# Replacements in an antibody Fv against a HEPN domain protein

Target, a HEPN domain-containing protein from Alphaproteobacteria: MSDPTTPYGTAKGYVQSALLLMTNPDRFQAETDASFYLSFHMLIGFATELYLKSYLMHVGYQERELRASGVRHNLNSLLAMAEAKGLSDRGAAVLVDLLGEHHQSFEFRYMKEGARYPAMNLRRVFEALSSLNRVVDEAVGASASRGKQPGDGWDFPDDFRQKWR

Starting Fv, its heavy (HC) and light (LC) chains each numbered sequentially: VH: QVQLKESGPGILQPSQTLSLTCSFSGFSLSESYVGFSWIRQPSGKGLEWLAHILYRGTAYYNPSLKSRLKISKDTSNNQVFLKITSVDTADTATYYCVQEEDHYWGQGTSVTVSS VL: DIVLTQSPGSLAVSLGQRATISCRASESSNATAYPNIHWYQQKPGQPPKLLIYRADQLHSGIPDRFSGSGSRTDFTLTINPVEADDVATYYCQQDFSLYVTFGAGTKLEIK

A model of the two together, with the target as the first chain:
């Protein structure tokens, strides 16, 4: 029997890595954010996928069902399945809308010729991730199993640049 | 500056389809990650959310009205639309479009459904 | 759907006094864990005007005599001191779930 807290923990690790990437002093020194764009969206795409899979395992899906063709990296399908099982989280909807088409096509792994990728304000992305993290934490009991409340949000430095350059 | 303006038929009869347009300026749908909502208010009553459309076109609807609602957008013309099928007198209200990120509201457009 | 219950439905407050309006969500915000509760002021014939967003953030151009607080299921709008221009109906809104809902409104009057 699969433990839904395992993908939850991995998703949280991806978000923490994305935060480290975007708060790195070298980003402050860069002329543009172009070199961070693909990596950032790949990290949060995997985080979003794993949060949704964590929720789905909690509500009774088996791992093999989540690896089936048409589901396996399909954020839109994963979200629809989770919503059918009672997930009601605006953060999840925002993230899947932002990422879904590109995540499934592996577009964030490789720069495509002529592609332009509009980007959402980073604080808004991390707020959506905080919402999804908390909803899944509460569902799977990750913090509760340690006698704690789910966390609220992520720590940003005071000089965090929210907009893409 | 960002501006939103609703337009609609003013008056229509029961069973017709209500079509509403939100036109906006001060930003471009094709270059902006913004979402929009439609909200209505019958005279002297509270606010009722109808639908929203997210950045890439994903739509969510008020569950009690979902079978009659369709939200869509036209990025090339900077417009967001709402259709309500099979209207009746309960659909009489002022209709607002709202840009969700910065909470910009239009002035509203009055719709009366009369027999 | 998340039901937002505002109380009181109406209140009368003397100029210079404090007005307190509550908004209670029918489901714990624990499910979304994100305090997207917003407060609006509406005067007759006008669209709603945003006062407070995300429970406690004062919107640009709004006087600091308006403030918001709360978490999980219980949220409060405070007006202190109340001025004559504050006669209006006040609404809370949530958008932390997929389906946006509003409170029924609270009508503020001057005694």
């Amino acid at each position: 029997m699969s433990d839904p807290t395992t993908p939850y923990g991995t998703a949280k690790g991806y978000v923490q890595s994305a935060l480290l990437l975007m708060t790195n002093p070298d980003r402050f020194q860069a002329e543009t954010d172009a070199s961070f764009y693909l990596s950032f969206h790949m990290l949060i795409g995997f985080a979003t996928e794993l949060y949704l899979k964590s929720y789905l395992m909690h509500v009774g899906y088996q791992e093999r069902e989540l690896r089936a063709s048409g589901v396996r990296h399909n954020l839109n399908s994963l979200l629809a399945m989770a919503e059918a099982k009672g997930l009601s989280d605006r953060g999840a909807a925002v993230l899947v809308d932002l990422l879904g088409e590109h995540h499934q096509s592996f577009e964030f792994r490789y720069m495509k010729e002529g592609a332009r990728y509009p980007a959402m304000n980073l604080r808004r992305v991390f707020e959506a991730l905080s919402s999804l993290n908390r909803v899944v934490d509460e569902a799977v009991g990750a913090s509760a199993s340690r006698g704690k409340q789910p966390g609220d949000g992520w720590d940003f430095p005071d000089d965090f640049r929210q907009k893409w350059r | 500056q960002v501006q939103l303006k609703e337009s609609g038929p003013g008056i229509l009869q029961p069973s017709q389809t209500l079509s509403l347009t939100c036109s906006f300026s001060g930003f471009s749908l094709s270059e902006s990650y913004v979402g929009f909502s439609w909200i209505r208010q019958p005279s002297g009553k509270g606010l009722e959310w109808l639908a929203h459309i997210l950045y890439r076109g994903t739509a969510y609807y008020n569950p009690s009205l979902k079978s009659r609602l369709k939200i869509s957008k036209d990025t090339s013309n900077n417009q967001v639309f709402l259709k309500i099928t099979s209207v009746d007198t309960a659909d009489t209200a002022t209709y607002y479009c709202v840009q969700e990120e910065d909470h910009y509201w239009g002035q509203g457009t009055s719709v009366t459904v009369s027999s | 759907d998340i039901v937002l219950t505002q109380s009181p439905g109406s209140l009368a407050v003397s100029l210079g006094q404090r007005a307190t309006i509550s908004c209670r969500a029918s489901e714990s915000s624990n499910a979304t864990a994100y305090p997207n509760i917003h407060w609006y002021q509406q005067k007759p014939g006008q669209p709603p005007k945003l006062l407070i967003y995300r429970a406690d953030q004062l919107h640009s151009g709004i006087p600091d005599r308006f403030s918001g607080s709360g978490s999980r299921t219980d949220f409060t709008l405070t007006i202190n001191p109340v001025e004559a221009d504050d006669v209006a109906t006040y609404y809370c809104q949530q958008d932390f779930s997929l389906y946006v809902t509003f409170g029924a409104g609270t009508k503020l009057e001057i005694k």

Every structure and binding effect here is a computational prediction, not a measurement.

## HC Glu101→Gln / LC Ser97→Arg / LC Leu98→Phe

Problem: Evaluate this mutant's predicted affinity against the starting design, the first incumbent.

Solution: Predicted affinity falls sharply. In CDR-H3, neutral Gln101 cannot keep the salt bridge to target Arg124. In CDR-L3, Phe98 loses leucine's packing on target Glu83 and Ser88, while Arg97 only grazes the surface. The pose shifts and CDR-H2 loses hydrogen bonds, so blame is hard to assign.

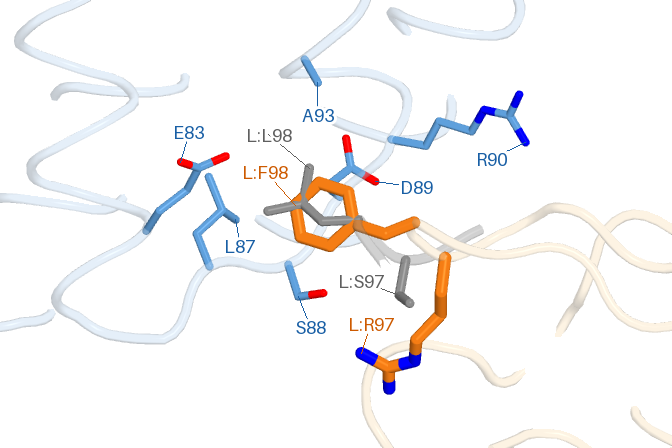
LC Leu98→Phe / LC Ser97→Arg near target Glu83, Ser88 and Arg90, with old side chains gray, new ones orange and target residues blue. These views use one predicted model apiece and draw its polar contacts as dashes; a bond that most other predictions lack is treated as absent in the text.

## HC Tyr33→Asn / HC Glu100→Tyr / LC Tyr34→Val

Problem: Would this mutant hurt the modelled grip on the target?

Solution: Yes, it is predicted to weaken binding. In CDR-H1, Tyr33 covers target Leu98, Pro118 and Met120; small, polar Asn reaches only Met120. HC Tyr100 packs on target Arg90 without glutamate's salt bridge, LC Val34 loses target Glu127, and the pose moves.

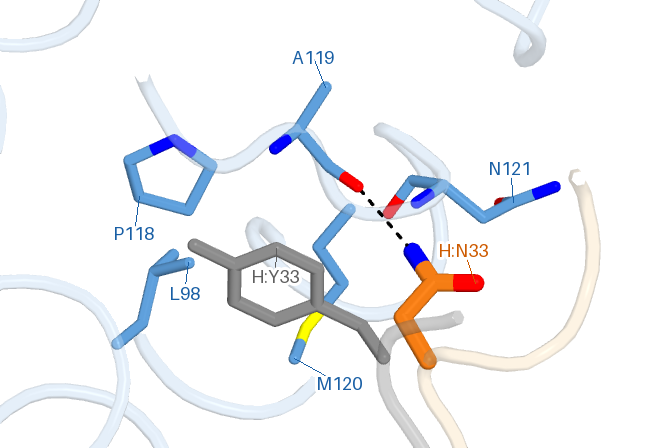
HC Tyr33→Asn beside target Leu98, Pro118 and Met120.

## HC Tyr60→Lys

Problem: State whether this replacement is predicted to be favourable or unfavourable.

Solution: Neither; it looks neutral. This CDR-H2 tyrosine hydrogen-bonds to target Glu83 and packs on it and Ala93. Lysine forms a salt bridge with Glu83 instead, which may offset the lost packing. The incumbent stays.

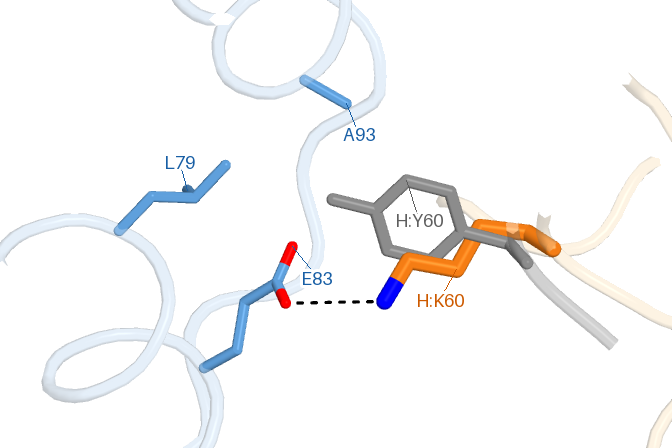
HC Tyr60→Lys beside target Glu83 and Ala93.

## HC Thr58→Glu / LC Phe96→Leu / LC Ser97→Lys

Problem: If I introduce these replacements, does predicted binding go down?

Solution: Yes, steeply. HC Glu58 loses threonine's hydrogen bond to target Asp97, an acid likely to repel it. LC Leu96 keeps the backbone bond to target Arg90, and LC Lys97 makes little contact. Elsewhere, LC Arg54 sits near the like-charged target Arg123. Charge mismatch may contribute, but no replacement is isolated.

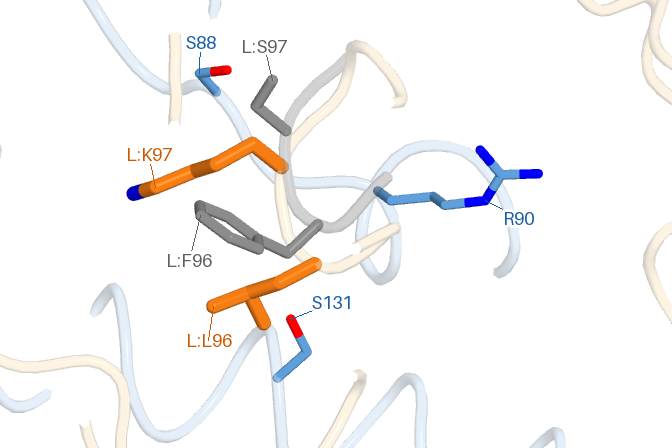
LC Phe96→Leu / LC Ser97→Lys near target Ser88 and Arg90.

## HC Tyr55→Leu

Problem: If you tried this replacement, what would you anticipate for binding?

Solution: Essentially no predicted change. The CDR-H2 tyrosine only brushes target Asp97. Leucine gains a backbone hydrogen bond there and packs on target Pro118, yet these bring no clear advantage, and the incumbent stays.

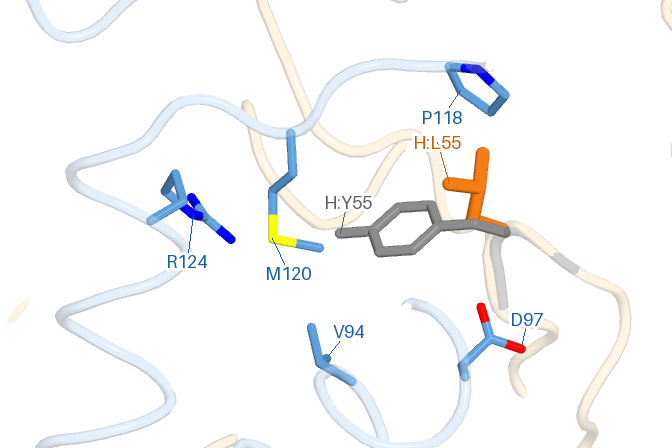
HC Tyr55→Leu near target Asp97 and Pro118.

## HC Arg56→Tyr / LC Ala33→Leu / LC Leu98→Phe

Problem: True or false: this mutant is predicted to be a weaker binder.

Solution: True, much weaker, with no reliable pose. In the incumbent, HC Arg56 hydrogen-bonds to target His102 and the backbone of Asp97 and Leu98, a network tyrosine probably cannot reproduce. LC Ala33 lies at the interface edge. LC Phe98 also appears in the first mutant and remains a suspect.

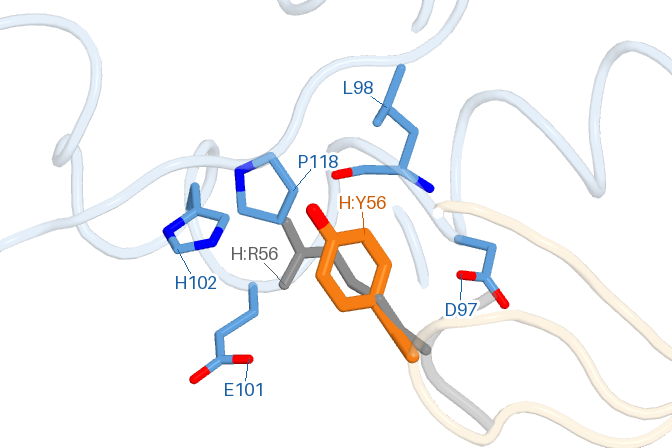
HC Arg56→Tyr, laid onto the incumbent's pose, near target Asp97, Leu98 and His102.

## HC Leu54→Val / HC Tyr55→Trp / LC Tyr34→Arg

Problem: Evaluate the effect of these replacements on computed affinity.

Solution: Computed affinity decreases greatly, and no dependable pose emerges. In the incumbent, HC Leu54 packs on target Ala93 and Asp97, and LC Tyr34 on target Glu127. Shorter valine and bulkier tryptophan may disturb CDR-H2, but without a pose that is conjecture.

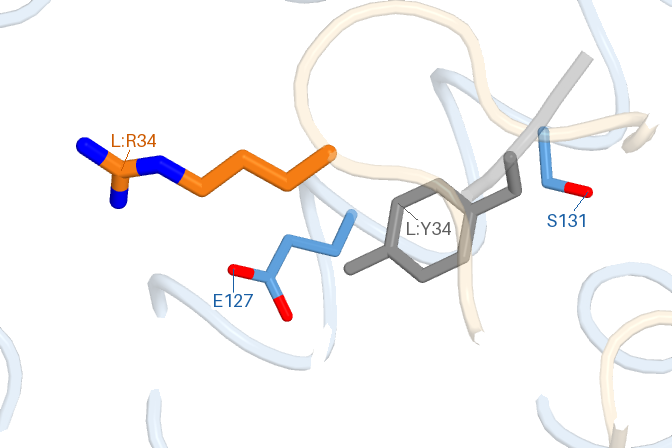
LC Tyr34→Arg, laid onto the incumbent's pose, near target Glu127 and Ser131.

## HC Tyr33→Phe / HC Gly57→Phe / LC Asp95→Leu

Problem: Would this mutant loosen the predicted hold on the target?

Solution: Yes, predicted binding weakens. HC Phe33 still covers target Pro118 and Met120, and HC Phe57 hardly meets the target. In CDR-L3, Leu95 gives up aspartate's salt bridge to target Arg90, a plausible but unproven cause.

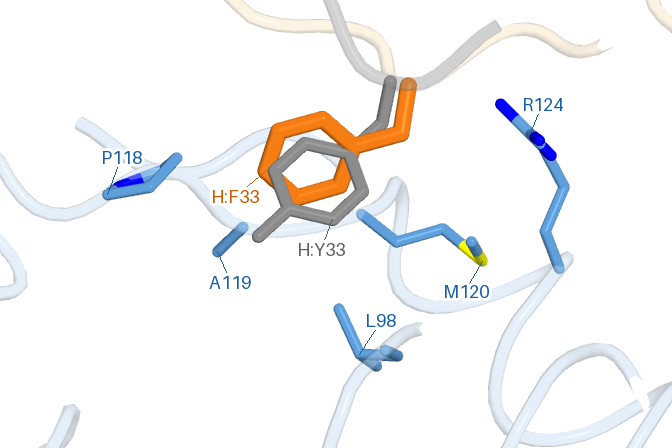
HC Tyr33→Phe beside target Pro118, Ala119 and Met120.

## HC Tyr33→Asn / HC Glu100→Lys / LC Phe96→Glu

Problem: State whether the predictions should favour this mutant.

Solution: It is strongly unfavourable, with no trustworthy pose. HC Lys100 puts a positive charge where glutamate pairs with target Arg90, so repulsion is likely. HC Asn33 again removes the ring from the hydrophobic patch. LC Phe96 bonds to Arg90 through its backbone, leaving the effect of glutamate there unclear.

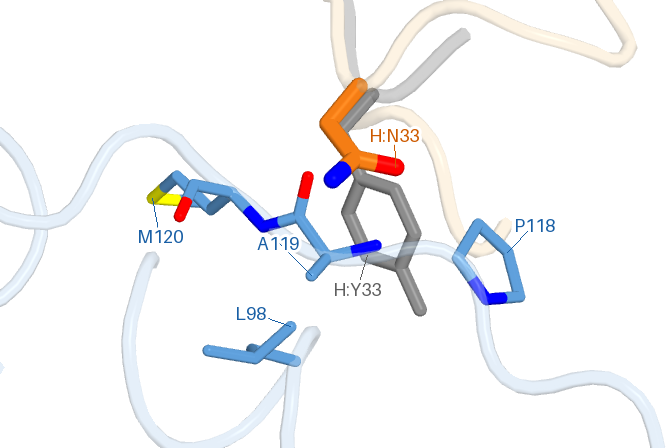
HC Tyr33→Asn, laid onto the incumbent's pose, near target Leu98, Pro118 and Met120.

## HC Tyr33→Ile / LC Asn30→Ser / LC Arg54→Thr

Problem: If I make these replacements, does modelled binding go down?

Solution: Yes, it drops in the model. HC Ile33 keeps the hydrophobic contacts but loses a backbone bond to target Arg124. LC Ser30 trades packing on target Glu138 for a backbone bond to Arg134. In CDR-L2, Thr54 forfeits the salt bridge to target Glu127. Any of these could contribute.

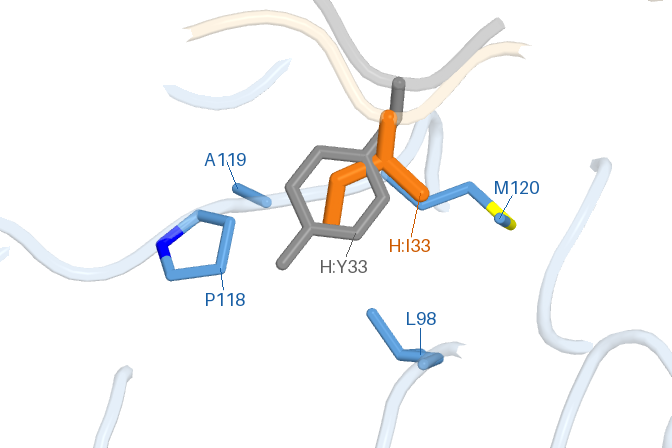
HC Tyr33→Ile beside target Leu98, Pro118 and Met120.

## HC Val34→Leu / LC Ala31→Val / LC Leu98→Val

Problem: What outcome for binding would you anticipate from this mutant?

Solution: A predicted improvement, making it the new incumbent. Neither HC Leu34 nor LC Val31 steadily contacts the target. LC Val98 packs on target Asp89 instead of Glu83 and Ser88, while LC Ser97 gains a hydrogen bond to target Ser88 and LC Phe96 packs on target Val135. The smaller side chain may let CDR-L3 settle, though the three replacements share the credit.

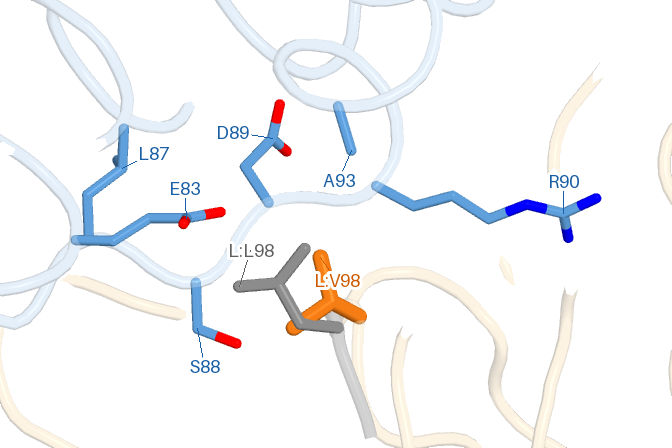
LC Leu98→Val near target Glu83, Ser88 and Asp89.

## HC Tyr60→Trp

Problem: True or false: this replacement weakens the new incumbent's predicted binding.

Solution: True, it is predicted to be weaker. Tryptophan keeps target Ala93 but loses Glu83, and the new CDR-L3 contacts with Ser88 and Val135 vanish. Since lysine is tolerated here, a polar link to Glu83 seems to matter more than a ring.

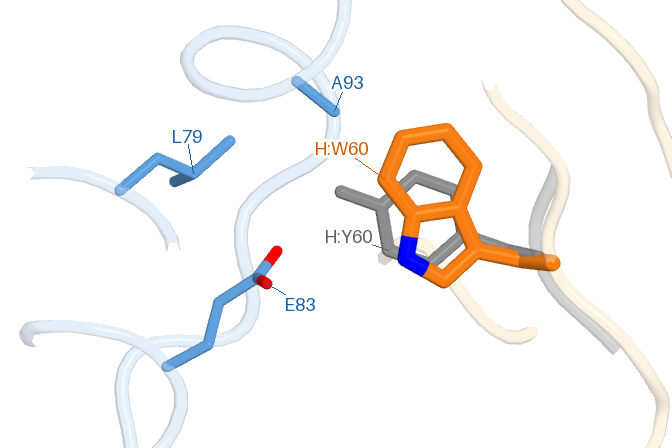
HC Tyr60→Trp beside target Glu83 and Ala93.

## LC Thr32→Val

Problem: Evaluate this replacement's effect on predicted affinity.

Solution: Predicted affinity increases, and the mutant becomes the incumbent. This CDR-L1 threonine grazes target Arg134; valine, similar in shape but nonpolar, makes no steady contact. The gain appears indirect: HC Tyr33 now packs on target Ala119 and hydrogen-bonds to its backbone, and HC Leu34 packs on target Val94.

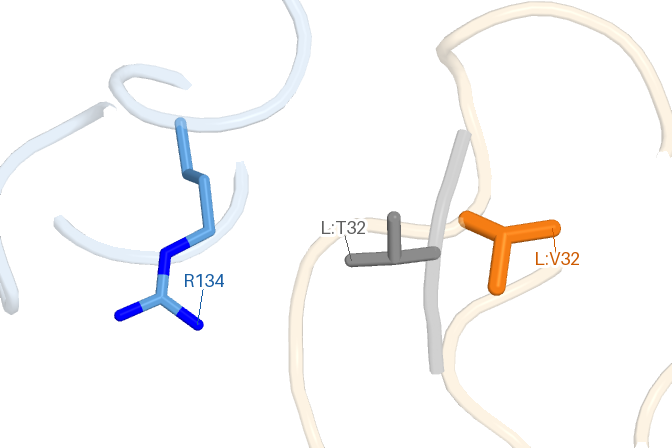
LC Thr32→Val near target Arg134.

## HC Leu54→Tyr / HC Gly57→Asn / LC Tyr34→Phe

Problem: Would this mutant hurt the computed grip on the target?

Solution: Yes, computed binding weakens. HC Tyr54 retains target Ala93, Val94 and Asp97, and HC Asn57 stays peripheral. LC Phe34 loses the packing that tyrosine now makes on target Arg134. The recent CDR-H1 contacts with Ala119 and Val94 also disappear, perhaps because the fit shifts subtly.

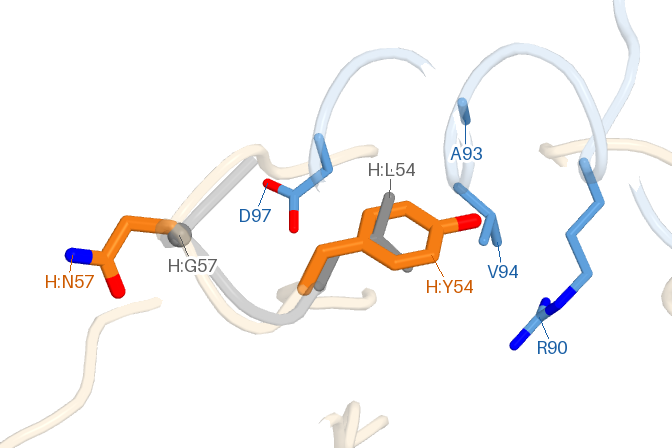
HC Leu54→Tyr / HC Gly57→Asn near target Ala93, Val94 and Asp97.

## LC Asn30→Gly

Problem: State whether this replacement is expected to help or harm binding.

Solution: Neither; it is predicted to be neutral. In the incumbent, this asparagine only skims target Val135, Glu138 and Ala139, so removing its side chain probably costs little. The incumbent stays.

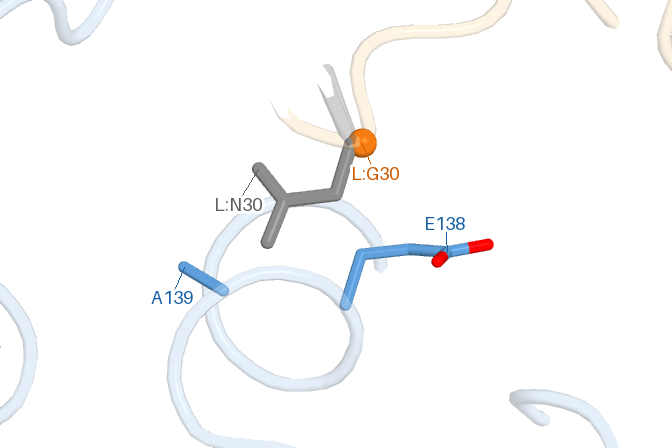
LC Asn30→Gly near target Glu138 and Ala139.

## What the target wants

The best design carries HC Val34→Leu / LC Ala31→Val / LC Thr32→Val / LC Leu98→Val. It has a confidently modelled interface and is predicted to bind far better than the start.

Final sequence: VH: QVQLKESGPGILQPSQTLSLTCSFSGFSLSESYLGFSWIRQPSGKGLEWLAHILYRGTAYYNPSLKSRLKISKDTSNNQVFLKITSVDTADTATYYCVQEEDHYWGQGTSVTVSS VL: DIVLTQSPGSLAVSLGQRATISCRASESSNVVAYPNIHWYQQKPGQPPKLLIYRADQLHSGIPDRFSGSGSRTDFTLTINPVEADDVATYYCQQDFSVYVTFGAGTKLEIK

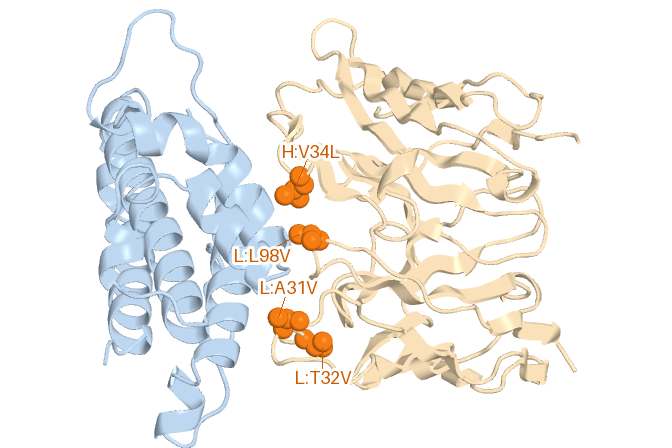
The final complex, target pale blue and binder pale orange, with side chains that differ from the start as orange spheres.

The predictions favour complementary charges: acids at HC Glu100 and LC Asp95 for target Arg90, and a base at LC Arg54 for target Glu127. Around target Asp97 they favour leucine packing at HC 54 and hydrogen-bond donors at HC Arg56 and Thr58. HC 60 needs a partner for target Glu83, with tyrosine or lysine serving.

HC Tyr33 suits the target's hydrophobic Leu98, Pro118 and Met120 while bonding to the Ala119 backbone, and HC Leu34 adds packing on target Val94. LC Tyr34 rests on target Arg134, and a compact valine suits LC 98, beside target Ser88. HC 55 and LC 30 each tolerate a smaller side chain.

The predictions disfavour tryptophan at HC 60 and, less certainly because the replacements come in groups, broken salt bridges, like charges facing target Arg90 or Asp97, loss of HC Tyr33 or Arg56, and phenylalanine at LC 98.